# Fitting a nanobody to the eIF4G MI domain

How does a binder grip a surface of loops and helices rich in polar and charged groups? Water already satisfies such groups, so burying them carries a cost that the interface must repay. The site here lies on the MI domain of eukaryotic translation initiation factor 4G from Arabidopsis thaliana.

Target sequence: QLENLSLSAIKEYYSARDENEIGMCMKDMNSPAYHPTMISLWVTDSFERKDKERDLLAKLLVNLVKSADNALNEVQLVKGFESVLKTLEDAVNDAPKAAEFLGRIFGKSVTEKVVTLTEIGRLIQ

Starting nanobody: QLQLVESGGGLVQAGGSMRLSCAASRNIIDYNVGWHRQAPGKQRELVAKIGIAVIVYADSVKGRFTISRDNTKNTVYLQMNSLKVEDTAVYYCAAADEDNIWSYWGQGTQVTVSS

Structure prediction before any mutation:
């Protein structure tokens, strides 16, 4: 199932830190329409992790959008962020700093120019 | 339906320059647009991509090729400098759909770099 594959992939990434393996996993899943959901699963999972894993995830998302393999684009990234926002109130119940953590991921994405400030502004209104 | 038409290809000597154009049938400001190439006997590969916020290049062309767009003309360009024989290929303009699949393709334009 795509959900289990997505969560297993990011868990392995936190240990092995191999971006090429993430790209290969995405190709093997062969489900580009699932990529926004995969992103939302990764981001939500990160709320319960340590700062190091959240930093690794933010950088991974940036690198996937910037990859010449065209693994991910900014439209899919924004859709994933939108999906996280829809469930953020529930996430705060389990992880009180979830909104702060999400804001840091948004900030990194804007700073690295994989999304625009305008796009993020539209999502949080 | 989005249509893409490439122009600007031809024959050029190694070390030379060439500019390719990709004219779109409608506004492409929200599309990821990419130049791809396919050399004889090789797989088609992404050479450069331009999105709303992001520009990406293949390692083999970094520093030599520049992708740009003119939204007032619905056109994407590929400036190719310091051309090498191994840049010889058919170059295709493509646009990605909402699932990041290259679903809209031009007919291709031949670029031949002679030594």
């Amino acid at each position: 199932q795509l959900e289990n594959l997505s969560l297993s992939a990011i868990k392995e990434y936190y240990s092995a830190r191999d971006e090429n393996e993430i790209g290969m996993c995405m190709k093997d899943m062969n489900s580009p329409a699932y990529h926004p959901t995969m992103i939302s699963l990764w981001v939500t999972d990160s709320f319960e992790r340590k700062d190091k894993e959240r930093d690794l995830l933010a950088k991974l998302l940036v690198n996937l959008v910037k990859s010449a393999d065209n693994a991910l684009n900014e439209v899919q990234l924004v859709k994933g962020f939108e999906s996280v926002l829809k469930t953020l109130e529930d996430a705060v119940n389990d992880a009180p700093k979830a909104a702060e953590f999400l804001g840091r991921i948004f900030g990194k994405s804007v700073t690295e120019k994989v999304v625009t400030l305008t796009e993020i502004g539209r999502l949080i209104q | 339906q989005l249509q893409l038409v490439e122009s600007g290809g031809g024959l050029v000597q190694a070390g030379g320059s060439m500019r390719l154009s990709c004219a779109a049938s409608r506004n492409i400001i929200d599309y990821n647009v990419g130049w791809h190439r396919q050399a004889p006997g090789k797989q088609r590969e992404l050479v450069a991509k331009i999105g709303i916020a992001v520009i990406v290049y293949a390692d083999s062309v970094k520093g030599r090729f520049t992708i740009s767009r003119d939204n007032t003309k619905n056109t994407v360009y590929l400036q190719m400098n310091s051309l090498k024989v191994e840049d010889t290929a058919v170059y295709y303009c493509a646009a990605a759909d909402e699932d990041n699949i290259w679903s809209y393709w031009g007919q291709g334009t031949q670029v031949t770099v002679s030594s």

All structures and binding effects here are computed, not measured. Numbering runs sequentially along each chain, without an antibody scheme. Each variant is compared with the parent sequence, the best design up to that point.

## A53->S

Problem: What does adding a hydroxyl to this CDR2 alanine do?

Solution: Predicted affinity falls sharply. A53 packs against target V115 and hydrogen-bonds through its backbone to target E74. The variant cannot be placed reliably, leaving the cause unclear.

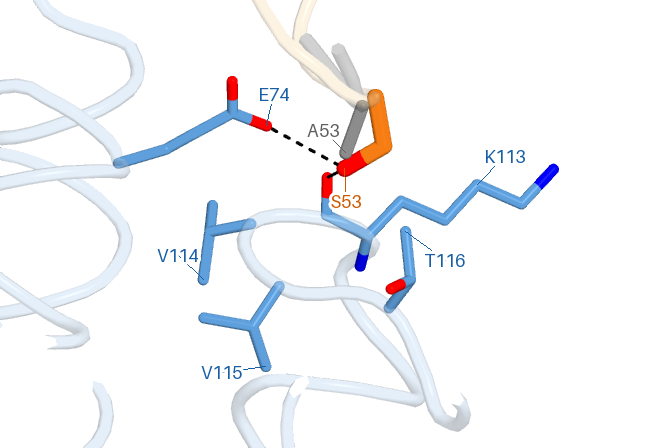
A53->S near target E74 and V115, with the old side chain gray, the new one orange and target residues blue. These views use one predicted model apiece and draw its polar contacts as dashes; the discussion ignores those that don't recur across predictions.

## V56->Y

Problem: How does an aromatic ring fare at this CDR2 position?

Solution: It ranks far worse. V56 rests against target K66 and A68, whereas the tyrosine variant has no dependable binding mode. The ring may be too bulky.

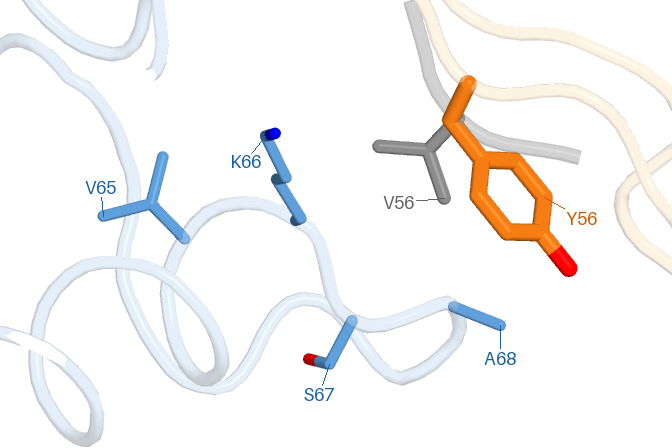
V56->Y beside target K66 and A68.

## D99->I

Problem: What happens when this CDR3 acid becomes hydrophobic?

Solution: The variant strongly outperforms in silico and becomes the parent sequence. D99 touches target A33, while I99 lies against target P32, whose nonpolar ring plausibly suits it.

Elsewhere, binder N32 gains a hydrogen bond to target N70, and binder K49 gains one to the target's V65 backbone, plus packing against K66. Binder V54 leaves target V114, and binder N100 loses a bond to N70. The benefit may partly reflect this wider resettling.

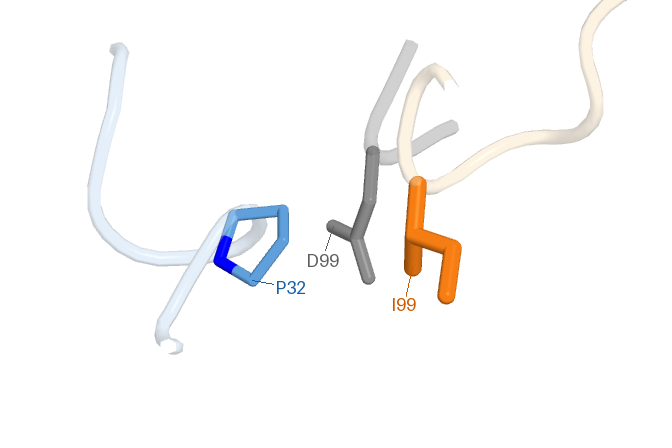
D99->I near target P32, with the old binder laid onto the new pose.

## A53->Q

Problem: What does a long polar side chain do here in CDR2?

Solution: It makes a poorer predicted binder. Q53 keeps the backbone bond to target E74 but packs against target K113 and T116 instead of V115. Although binder E98 gains a salt bridge to target K79, the recently gained bonds from binder N32 and K49 disappear, suggesting that glutamine's length shifts the interface.

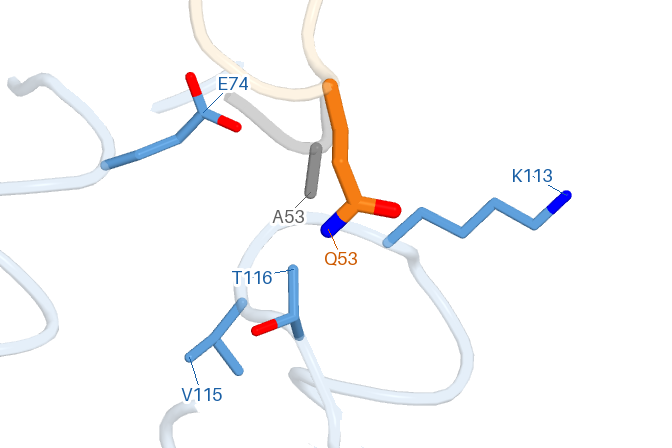
A53->Q among target E74, K113, V115 and T116.

## K49->T

Problem: How does a short, neutral residue compare with this CDR2 lysine?

Solution: By the model, binding is much less likely, and no trustworthy complex emerges. K49 hydrogen-bonds to the target at N70 and the V65 and S67 backbones, and lies along K66. Threonine probably cannot reach these partners.

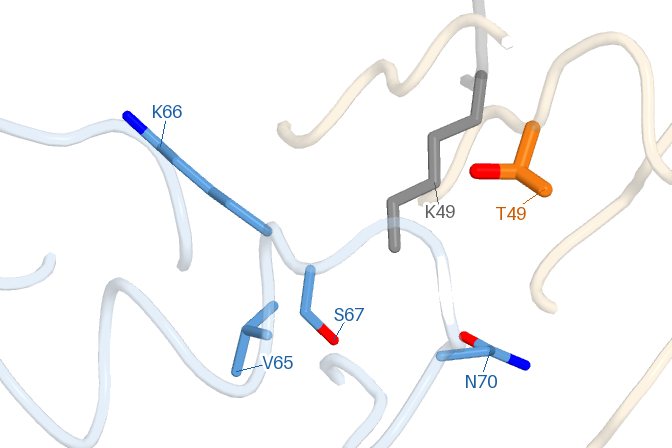
K49->T with target V65, K66, S67 and N70.

## A96->T

Problem: What follows from enlarging this CDR3 alanine?

Solution: Predicted affinity falls. A96 only grazes target N70, while T96 packs against it. Binder N100 trades a bond to target Q76 for one to the L72 backbone, and binder V54 loses its backbone bond to target K113. The added bulk may displace other contacts.

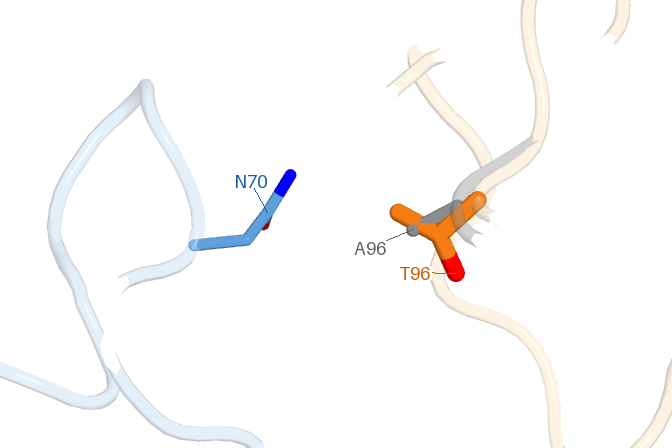
A96->T beside target N70.

## V54->Y

Problem: How does tyrosine compare with this CDR2 valine?

Solution: It underperforms in silico. V54 packs against target K66 and E74, with backbone bonds to E74 and K113. Y54 touches more of the target and bonds to its V65 backbone, but those earlier bonds go, as does the one from binder N32 to target N70. Broader contact apparently does not compensate.

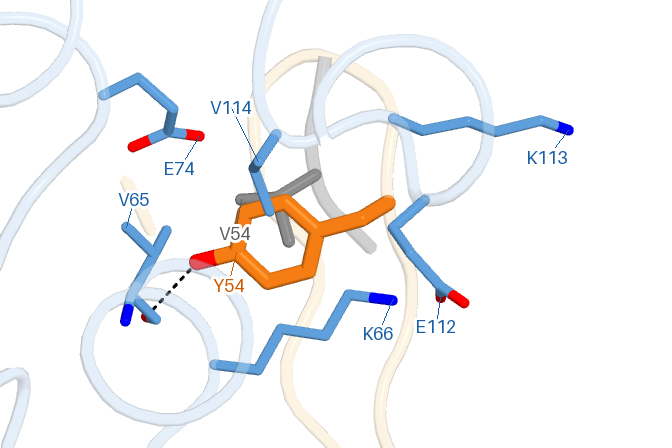
V54->Y among target V65, K66, E74, K113 and V114.

## E98->Q

Problem: What does neutralizing this CDR3 charge do?

Solution: The variant ranks about the same, and the parent sequence stays. E98 has no lasting target contact and Q98 merely brushes target N73 and Q76, consistent with a peripheral position.

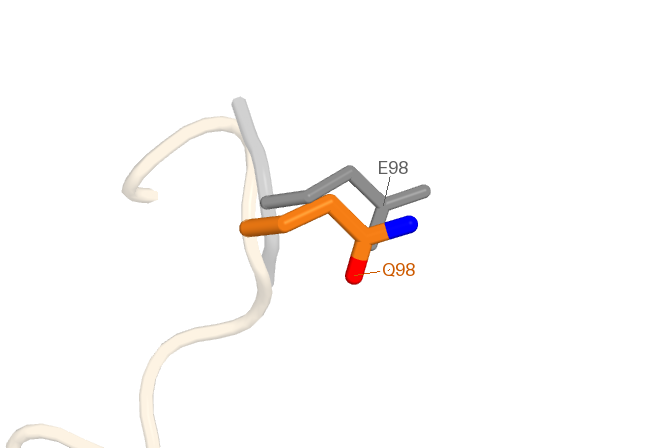
E98->Q, with no target residue close enough to draw.

## A53->S

Problem: How does this CDR2 serine fare in a parent sequence carrying I99?

Solution: Predicted affinity rises, and the substitution is kept. S53 retains the backbone bond to target E74. In place of alanine's packing against V115, it adds hydrogen bonds to E74 and the target's K113 backbone, while binder V54 loses its own bond to K113.

The same substitution ranks far worse in the starting nanobody, which differs only at position 99. Perhaps I99 seats the binder so that the hydroxyl finds partners.

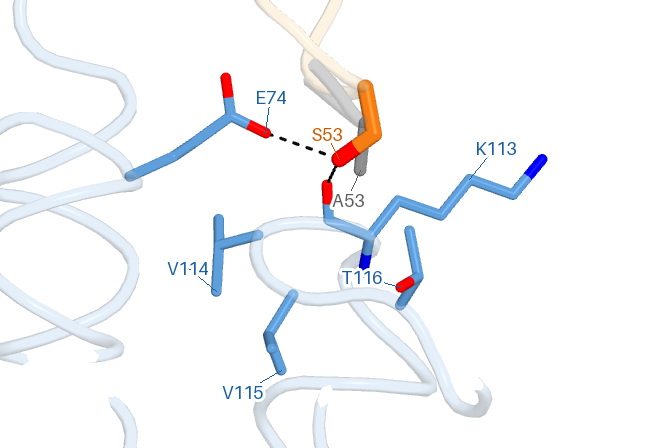
A53->S near target E74, K113 and V115.

## W102->D

Problem: What if a small acid replaces this CDR3 tryptophan?

Solution: The variant is a far poorer predicted binder, with no reliable placement. W102 covers target N70 and hydrogen-bonds to the target's A68 backbone. Aspartate lacks both the broad ring and its hydrogen-bond donor, which may explain the loss.

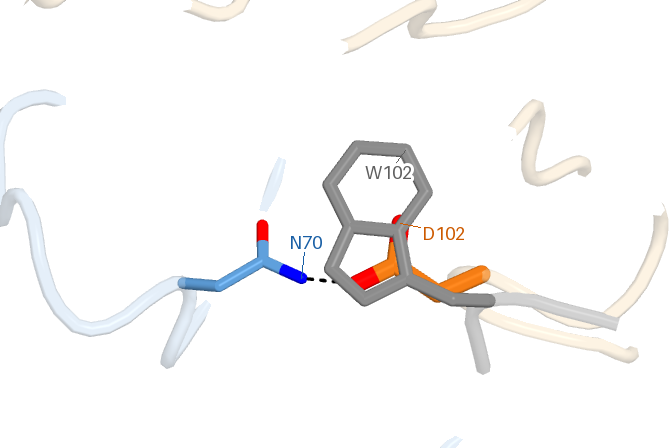
W102->D near target N70, with the old binder laid onto the new pose.

## I52->N

Problem: What does making this CDR2 residue polar do?

Solution: Predicted affinity drops steeply. Both residues bond through their backbone to target E74, but binder N32 and S53 lose their bonds to target N70 and K113, respectively, and binder K49 stops packing against target K66. Isoleucine may help hold the binding loops in shape.

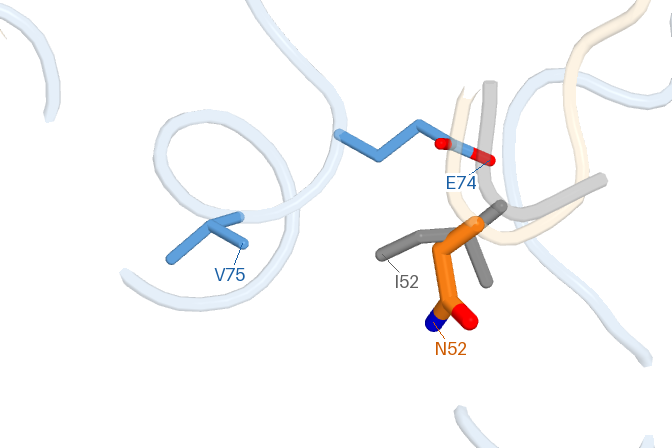
I52->N beside target E74 and V75.

## N32->L

Problem: How does leucine compare with this similarly sized CDR1 asparagine?

Solution: It ranks far worse, and the complex becomes uncertain. N32 hydrogen-bonds to target N70. Leucine's side chain cannot, and might leave that amide buried with one partner fewer.

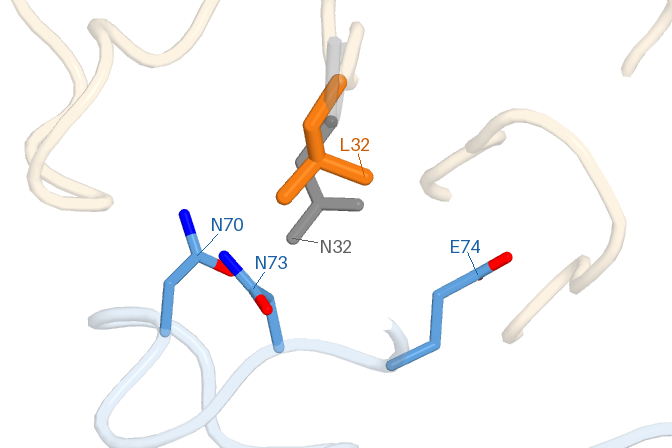
N32->L with target N70, N73 and E74.

## V56->D

Problem: What does a negative charge do at this CDR2 position?

Solution: The variant underperforms badly in silico, with no convincing docked arrangement. V56 packs against target K66, so a salt bridge might seem attractive. Together with the tyrosine result, however, this suggests a preference for compact, nonpolar contact.

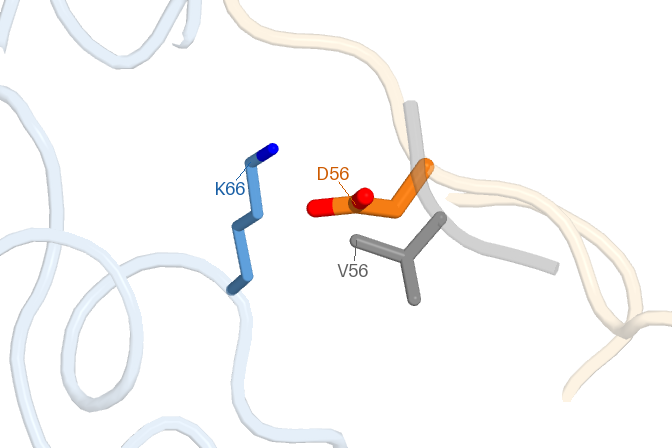
V56->D beside target K66.

## N100->L

Problem: What happens when leucine replaces this CDR3 asparagine?

Solution: The variant is more likely to bind, by the model, and is carried forward. N100 hydrogen-bonds to target N73, Q76 and the N70 backbone. L100 instead packs against all three residues and target L72, while binder I99 loses contact with target P32. The old bonds may have gained little over bonds to water, making nonpolar burial the better trade.

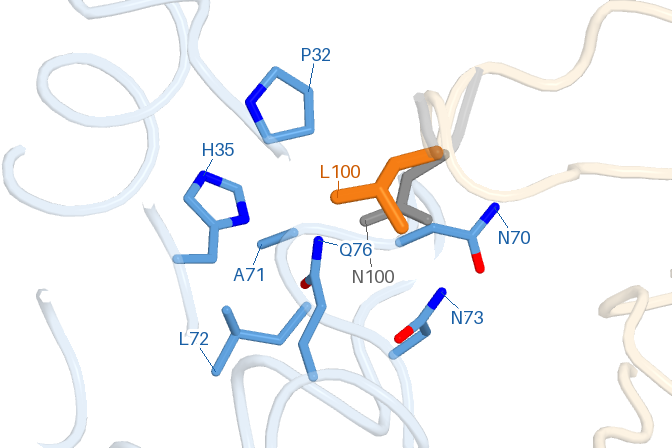
N100->L among target N70, L72, N73 and Q76.

## D99->I, A53->S and N100->L together

The best design overall carries these three substitutions. It ranks far better than the start and has a confidently predicted interface.

Final sequence: QLQLVESGGGLVQAGGSMRLSCAASRNIIDYNVGWHRQAPGKQRELVAKIGISVIVYADSVKGRFTISRDNTKNTVYLQMNSLKVEDTAVYYCAAADEILIWSYWGQGTQVTVSS

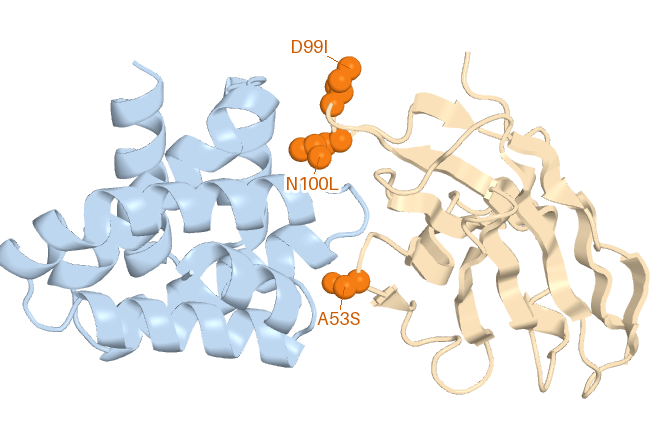
The final complex, with the target pale blue, the binder pale orange and the changed side chains as orange spheres.

## What this target wants

The predictions favor a binder that surrounds target N70 and its loop with an amide at position 32, a long hydrogen-bond donor at 49 and tryptophan at 102. Around target E74, they favor backbone bonds from binder positions 52 to 54, with isoleucine and valine flanking a small residue. Serine is preferred there once I99 is present. They also favor compact valine at binder position 56, against target K66, and aliphatic side chains at 99 and 100.

The modelled results argue against extra bulk at binder positions 53, 54, 56 and 96, acids at 56 and 102, a polar residue at 52 and a shorter one at 49. Polar contacts need judging individually: replacing asparagine with leucine raises predicted affinity at position 100 but sharply lowers it at 32.